# Shaping a nanobody against a bacterial nucleotidyltransferase domain

The target was a bacterial nucleotidyltransferase domain-containing protein, possibly just one domain of it. The site spanned a helical face and neighbouring strands and loops.

Target sequence: MTAPVKQIDIKPEELQAVRKILEKHVPEFDVCAFGSRVQWKASRTSDLDLVVMTDKPLSLLQLIDLKEDFSNSDLSFKVDLVDWGATSENFKKIIEKQAVLIHKGNSK

Starting nanobody: DVQLQASGGGSVQAGGSLRLSCVASQNLSIRFFLGWYRQVPGSQRERVALINNGQKDYAGSVEGRFTISRDNAKNSIYLQMNNLKPEDSAVYYCRALYSRSYWGQGTQVTVSS

Co-folded model of the target and the binder:
């Protein structure tokens, strides 16, 4: 049985807060969660692992502004951001096996 | 927790140079955003220079005059400031950002005309 678990192990209000920050900074990109919060191995203090599904790496300014808003948020966990376009092929394979879409990019 | 110690400020004439240093209490991974910020009393702190994984960015007002660099062996970042102008006068702060933000105490730079 390989039925995927598509839900993410965070509270609905936390997911809303995350999506609001993502829409502000990277509205054009799909963003997926991976790691312990999608594999149901998270503790209360586990980071939320996110990957921005870029073709080319985000600019330094885009990435730091995004990280700053997460750092200043009231979330109970820290957010660890991965840039798909700057990620190794081996790590991409790991992410793809577990990725859960949490923000849909507004592209054509 | 990370502690940051900034130093190297001082007074110089316009056109002069200064080098700021910031030493971290521990090794920081290349994934940290390290940077210099500055603040004039009554204004918001502004971003001056950033470095992350070898990539650098500068505020337009300092581009071509300031250079940020990192020495991993010494747990340090630097800001080389050349051709200083009176409008560069401010308190300069170093910052390390990963999931949370760590700030050094400021070092004053004063540029006289």
């Amino acid at each position: 049985m390989t039925a995927p678990v598509k839900q993410i192990d965070i509270k609905p209000e936390e997911l809303q807060a995350v999506r609001k920050i993502l829409e502000k900074h990277v509205p054009e990109f799909d963003v997926c969660a991976f790691g312990s919060r999608v594999q149901w191995k998270a503790s209360r203090t586990s980071d939320l692992d996110l990957v921005v599904m870029t073709d080319k790496p985000l600019s330094l300014l885009q990435l730091i502004d995004l990280k700053e808003d997460f750092s200043n948020s009231d979330l109970s966990f820290k957010v660890d951001l991965v840039d798909w376009g700057a990620t190794s092929e081996n790590f991409k394979k790991i992410i793809e096996k577990q990725a859960v879409l949490i923000h849909k990019g507004n592209s054509k | 927790d990370v502690q940051l110690q900034a130093s190297g400020g001082g007074s110089v004439q316009a056109g002069g140079s200064l080098r700021l240093s910031c030493v971290a209490s521990q090794n920081l991974s290349i994934r940290f955003f390290l940077g210099w910020y500055r603040q004039v009393p009554g204004s918001q702190r502004e971003r001056v220079a950033l470095i992350n994984n070898g990539q650098k960015d500068y505020a337009g007002s300092v581009e071509g005059r300031f250079t940020i660099s990192r020495d991993n062996a010494k747990n340090s970042i630097y800001l080389q400031m050349n051709n200083l102008k009176p409008e560069d006068s401010a308190v300069y702060y170093c910052r390390a950002l990963y999931s949370r933000s760590y700030w050094g105490q400021g070092t004053q730079v004063t540029v006289s005309s």

Numbering is sequential along each chain, not by an antibody scheme. All structures and binding outcomes here were predicted, with no affinity measurements behind them.

Initially, nanobody Phe33 and Leu50 lay against a hydrophobic patch around target Leu60 and Ile64, while the CDR3 loop reached target Lys67, Glu68, Lys78 and Asp80. Each candidate swapped nanobody residues in the running best and was compared with it.

## 1. Ser101Gly

Predicted affinity increased with Ser101Gly in CDR3, and the candidate became the running best. Serine had only grazed target Ser71, whereas glycine formed a backbone hydrogen bond to it. Glycine's flexibility may have let the loop settle closer.

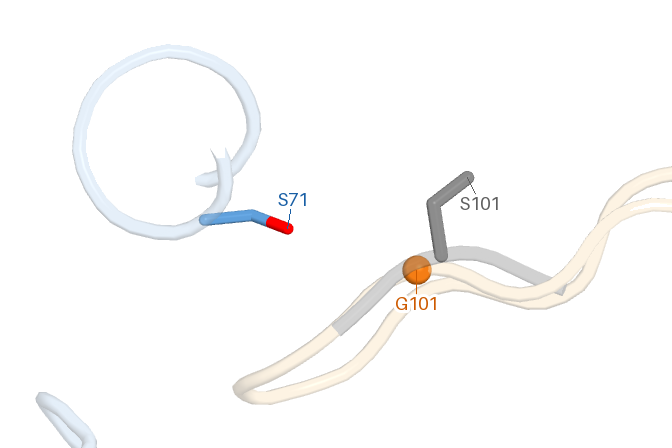
Ser101Gly beside target Ser71, with old side chains gray, new ones orange and target residues blue. Only one of the repeated predictions is pictured each time, with dashes for its possible hydrogen bonds; a bond that most other predictions lack is treated as absent in the text.

## 2. Asp57Glu, Leu97Ala and Gly101Asp

Combining Asp57Glu in CDR2 with Leu97Ala and Gly101Asp in CDR3 sent computed binding sharply down, and the swaps were dropped. No reliable binding arrangement emerged. The old residues had met target Leu61, the Ile64–Glu68 stretch and Ser71, respectively. Shrinking the leucine or stiffening the glycine position could have been costly, but the effects were inseparable.

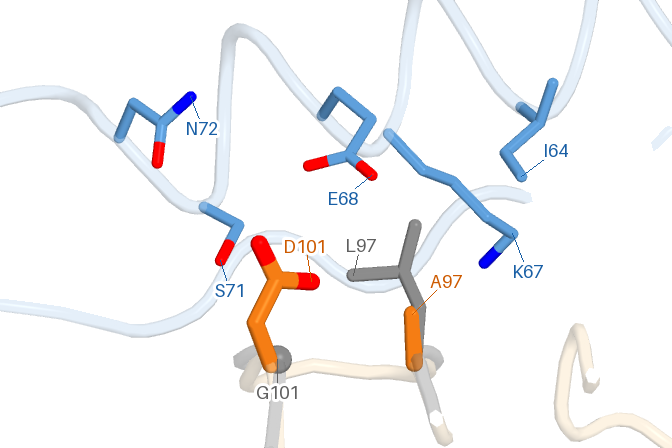
Leu97Ala and Gly101Asp, overlaid on the earlier pose, near target Ile64, Lys67, Glu68 and Ser71.

## 3. Ile30Phe, Phe33Ile and Tyr98Arg

With Ile30Phe and Phe33Ile in CDR1 and Tyr98Arg in CDR3, predicted affinity increased greatly, giving a new running best. Arg98 replaced tyrosine's hydrogen bond to target Asp80 with a salt bridge. Ile33 preserved the contacts with target Leu60, Leu63, Ile64 and Lys67. Phe30, unlike its predecessor, brushed target Phe91, which nanobody Arg31 now also reached, although Gly101 lost its hydrogen bond. Charge pairing plausibly helped, but no swap was isolated.

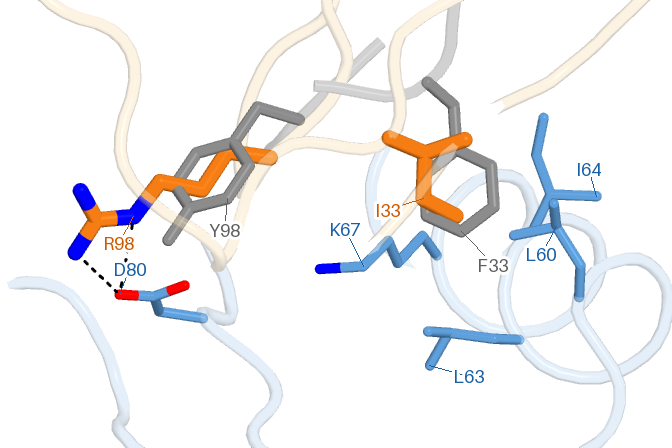
Phe33Ile and Tyr98Arg with target Leu60, Leu63, Ile64, Lys67 and Asp80.

## 4. Ser29Asn, Asn53Ser and Ser99Thr

The candidate carrying Ser29Asn, Asn53Ser and Ser99Thr, one in each CDR, outperformed the running best in silico and replaced it. Thr99 gave up serine's hydrogen bond to target Asp47 but added Val79 to its contacts with target Lys78 and Asp80. Its extra methyl group may have suited that surface. Neither Asn29 nor Ser53 made lasting contact.

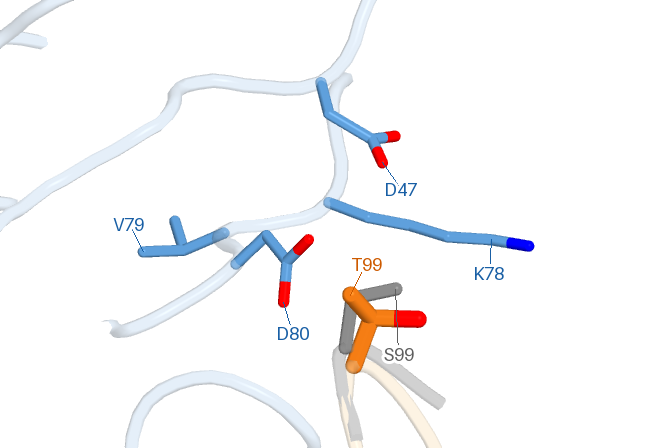
Ser99Thr near target Asp47, Lys78, Val79 and Asp80.

## 5. Arg98Pro

Arg98Pro alone decreased predicted affinity steeply and was discarded. The complex could no longer be modelled with confidence. Proline cannot supply arginine's salt bridge to target Asp80, and its ring restricts the backbone, so both charge and loop shape may have suffered.

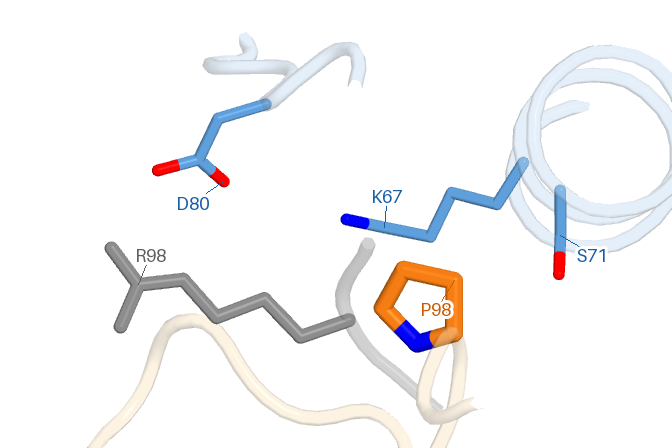
Arg98Pro, overlaid on the earlier pose, near target Lys67, Ser71 and Asp80.

## 6. Ile33Ala, Leu97Ile and Thr99Val

Together, Ile33Ala, Leu97Ile and Thr99Val scored far below the running best in silico and were not kept. Ala33 no longer reached target Leu60 or Leu63, and Ile97 lost target Ile64, while Val99 retained threonine's contacts. Nanobody Gln55 also lost a hydrogen bond to the target's Leu58 backbone. Thinner coverage of the hydrophobic helix was a likely cause.

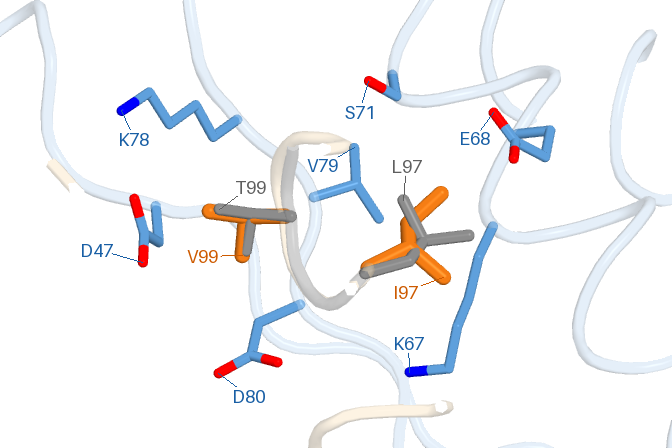
Leu97Ile and Thr99Val near target Lys67, Glu68, Lys78, Val79 and Asp80.

## 7. Arg95Tyr

Computed binding was about unchanged by Arg95Tyr in CDR3, so arginine stayed. A hydrogen bond to target Glu68 replaced the salt bridge, amid small gains and losses elsewhere. This acid apparently accepted a neutral donor about as well as a charged one.

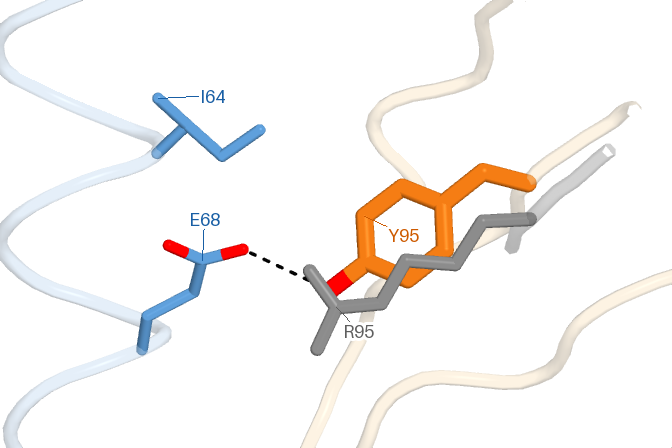
Arg95Tyr beside target Ile64 and Glu68.

## 8. Asn52Gly

Computed binding went up with Asn52Gly in CDR2, which was carried forward. Asparagine had rested against target Leu60, which glycine scarcely reached. Framework Arg47 gained contact with target Leu61 but lost its salt bridge to target Asp65. The contacts did not explain the gain, though a short polar side chain may have fitted poorly beside leucine.

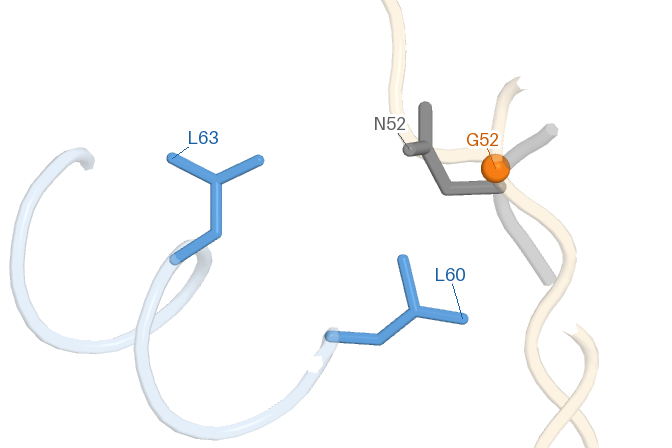
Asn52Gly near target Leu60 and Leu63.

## 9. Gln55Ile

Gln55Ile in CDR2 left predicted affinity essentially level and was not adopted. Isoleucine kept the contact with target Leu60 but could not reproduce glutamine's hydrogen bond to the target's Leu58 backbone. That bond seemed dispensable, or was offset by a new backbone hydrogen bond between nanobody Arg98 and target Lys67.

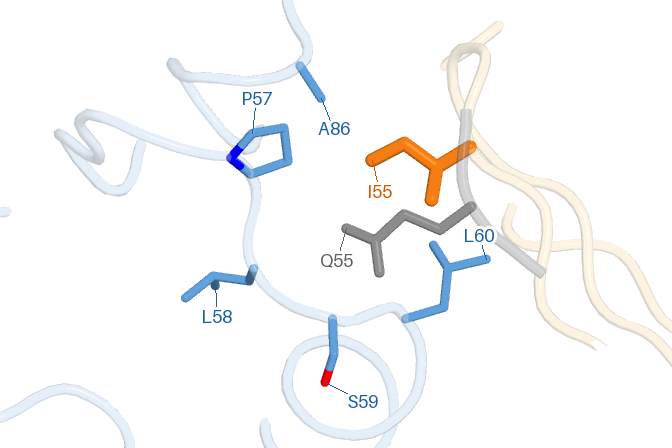
Gln55Ile beside target Pro57, Leu58 and Leu60.

## 10. Ile33Val and Ser53Ile

The pair Ile33Val and Ser53Ile roughly matched the running best in silico without displacing it. Valine reached the same target helix residues as isoleucine, suggesting that it was large enough where alanine had not been. Position 53 only skimmed target Ala86 with either side chain.

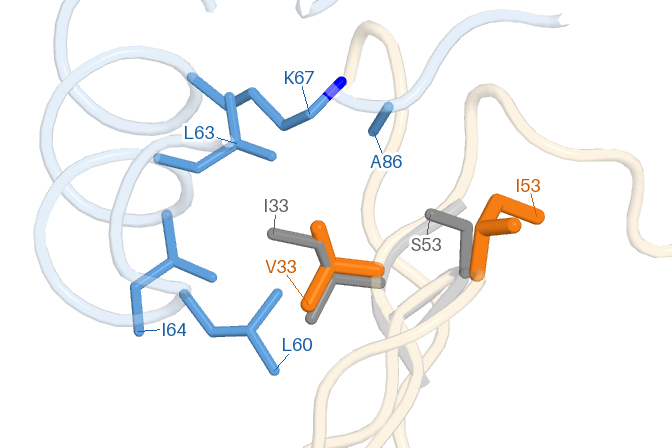
Ile33Val and Ser53Ile with target Leu60, Leu63, Ile64, Lys67 and Ala86.

## 11. Phe30Met, Leu97Trp and Arg98Ile

Predicted affinity decreased markedly with Phe30Met, Leu97Trp and Arg98Ile, and none was retained. Met30 lost phenylalanine's contacts with target Val82 and Phe91. Ile98 lost the salt bridge to target Asp80, and nanobody Arg31 lost its own to target Asp49. New hydrogen bonds, from Trp97 to target Glu68 and from the Ile98 backbone to target Lys67, apparently could not compensate.

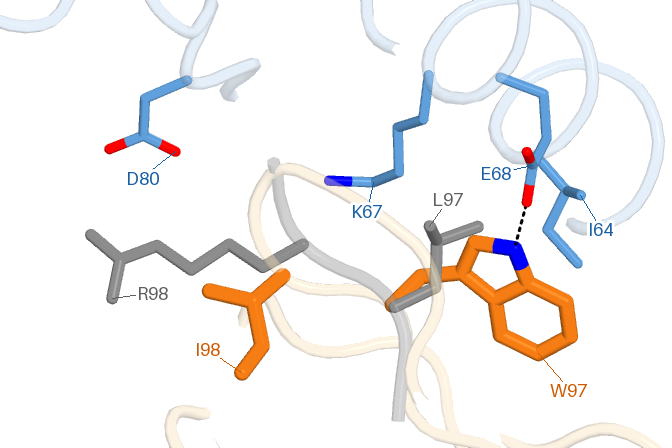
Leu97Trp and Arg98Ile near target Ile64, Lys67, Glu68 and Asp80.

## 12. Gly52Tyr and Lys56Phe

Gly52Tyr and Lys56Phe in CDR2 together scored above the running best in silico and were both adopted. Tyrosine filled space that glycine had left open, lying against target Leu60, Leu63, Asp83 and Ala86 and hydrogen bonding to the Asp83 backbone. Nanobody Ser53 and Gln55 gained contacts with target Ala86 and Pro57, respectively. Position 56 remained marginal, so tyrosine was the likelier contributor, though it was not tested alone.

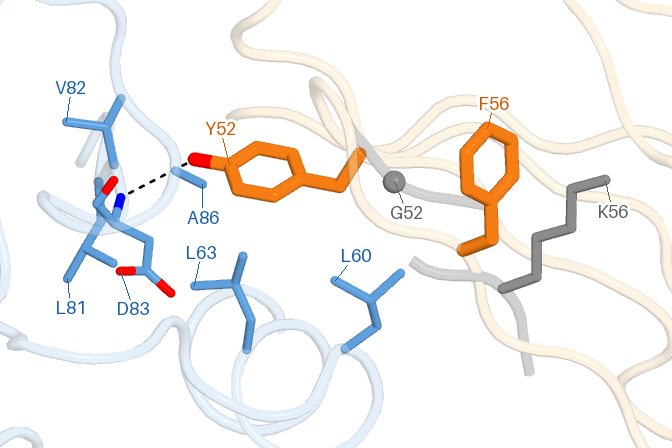
Gly52Tyr and Lys56Phe near target Leu60, Leu63, Asp83 and Ala86.

## 13. Arg31Pro, Ile51Met and Ser53Arg

The candidate with Arg31Pro, Ile51Met and Ser53Arg underperformed by a wide margin in silico and was set aside. Arg31 had formed salt bridges with target Asp49 and Asp80, whereas proline kept only the contact with target Val82. Arg53 retained a hydrogen bond to the target's Ala86 backbone, and Met51 lay clear of the target. Nanobody Phe30 and Tyr52 also lost contacts, suggesting a disturbance beyond the missing charge pairs.

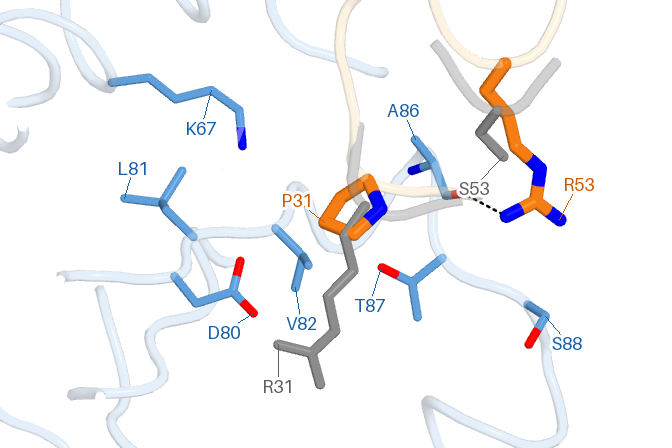
Arg31Pro and Ser53Arg near target Asp80, Val82 and Ala86.

## 14. Arg31Ser and Tyr52Arg

Computed binding went down heavily with Arg31Ser and Tyr52Arg, leaving the running best in place. Ser31 made a backbone hydrogen bond to target Lys67 but lost the salt bridges. Arg52 gained a salt bridge to target Asp83 and a hydrogen bond to the target's Leu58 backbone, yet lost contact with target Ala86. The new pairings apparently did not repay the old.

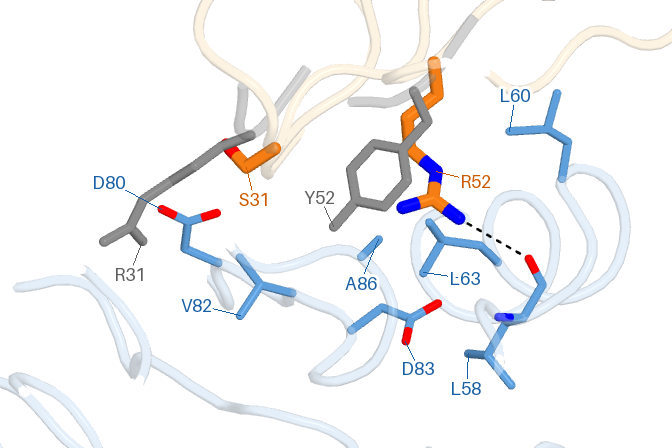
Arg31Ser and Tyr52Arg with target Leu58, Leu60, Asp80, Asp83 and Ala86.

## 15. Ile33Val, Tyr52Thr and Phe56Thr

A large decrease in predicted affinity followed Ile33Val, Tyr52Thr and Phe56Thr, so these were also dropped. Of tyrosine's target partners, Thr52 reached only Leu60, and nanobody Ser53 lost its hold on target Ala86. Val33 preserved its contacts and had been tolerated earlier, while position 56 stayed peripheral, pointing to the missing tyrosine as the probable cause.

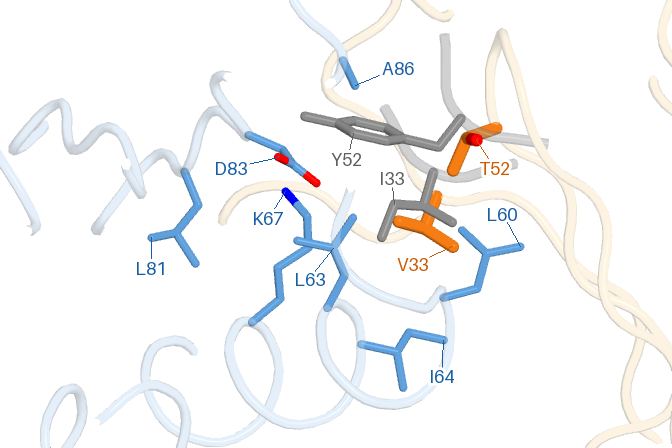
Ile33Val and Tyr52Thr near target Leu60, Leu63, Ile64, Asp83 and Ala86.

## 16. Arg31Asn and Arg100Tyr

Arg31Asn and Arg100Tyr scored well below the running best in silico and were not carried forward. Asn31 hydrogen bonded to target Asp80 and the Leu81 backbone but could not form salt bridges. Tyr100 removed a positive charge near target Lys78, though it made little contact. Any relief from repulsion seemed outweighed, most plausibly by the loss of Arg31.

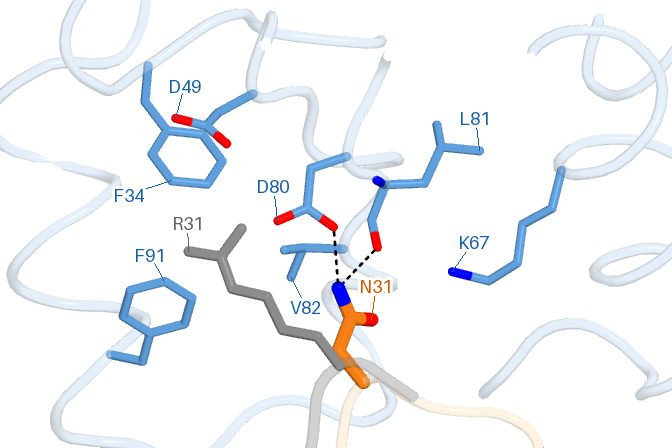
Arg31Asn near target Asp49, Asp80, Leu81 and Val82.

## The final design and what the target wants

Candidate 12 was the overall best, with a confidently modelled interface and predicted affinity far above the start. It carried Ser29Asn, Ile30Phe, Phe33Ile, Asn52Tyr (by way of glycine), Asn53Ser, Lys56Phe, Tyr98Arg, Ser99Thr and Ser101Gly.

Final nanobody: DVQLQASGGGSVQAGGSLRLSCVASQNLNFRFILGWYRQVPGSQRERVALIYSGQFDYAGSVEGRFTISRDNAKNSIYLQMNNLKPEDSAVYYCRALRTRGYWGQGTQVTVSS

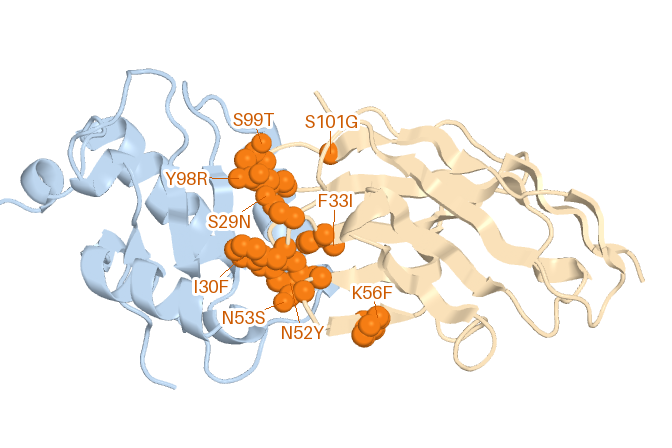
The final complex, with the target pale blue, the nanobody pale orange and side chains that differ from the start as orange spheres.

The predictions favored long, positively charged side chains facing the target's acidic strands: nanobody Arg31 against Asp49 and Asp80, and Arg98 against Asp80. Every candidate that removed either fared far worse, although only Arg98Pro did so as a single swap.

They also favored hydrophobic cover for the target helix from Leu60 to Lys67, supplied by nanobody Leu50, Leu97 and isoleucine or valine at 33. Position 52 did best with tyrosine, whose ring and hydroxyl suited the space between the target's leucines and Asp83 backbone. Nanobody Phe30 against target Phe91, Thr99 along the target strand and a flexible Gly101 completed the preferred set, while positions 55 and 95 tolerated the alternatives tried.

The computed results argued against proline at 31 or 98, alanine at 33 or 97, and trading the arginine salt bridges at 31 and 98 for neutral hydrogen bonds, with the caution that most of this evidence came from combined swaps.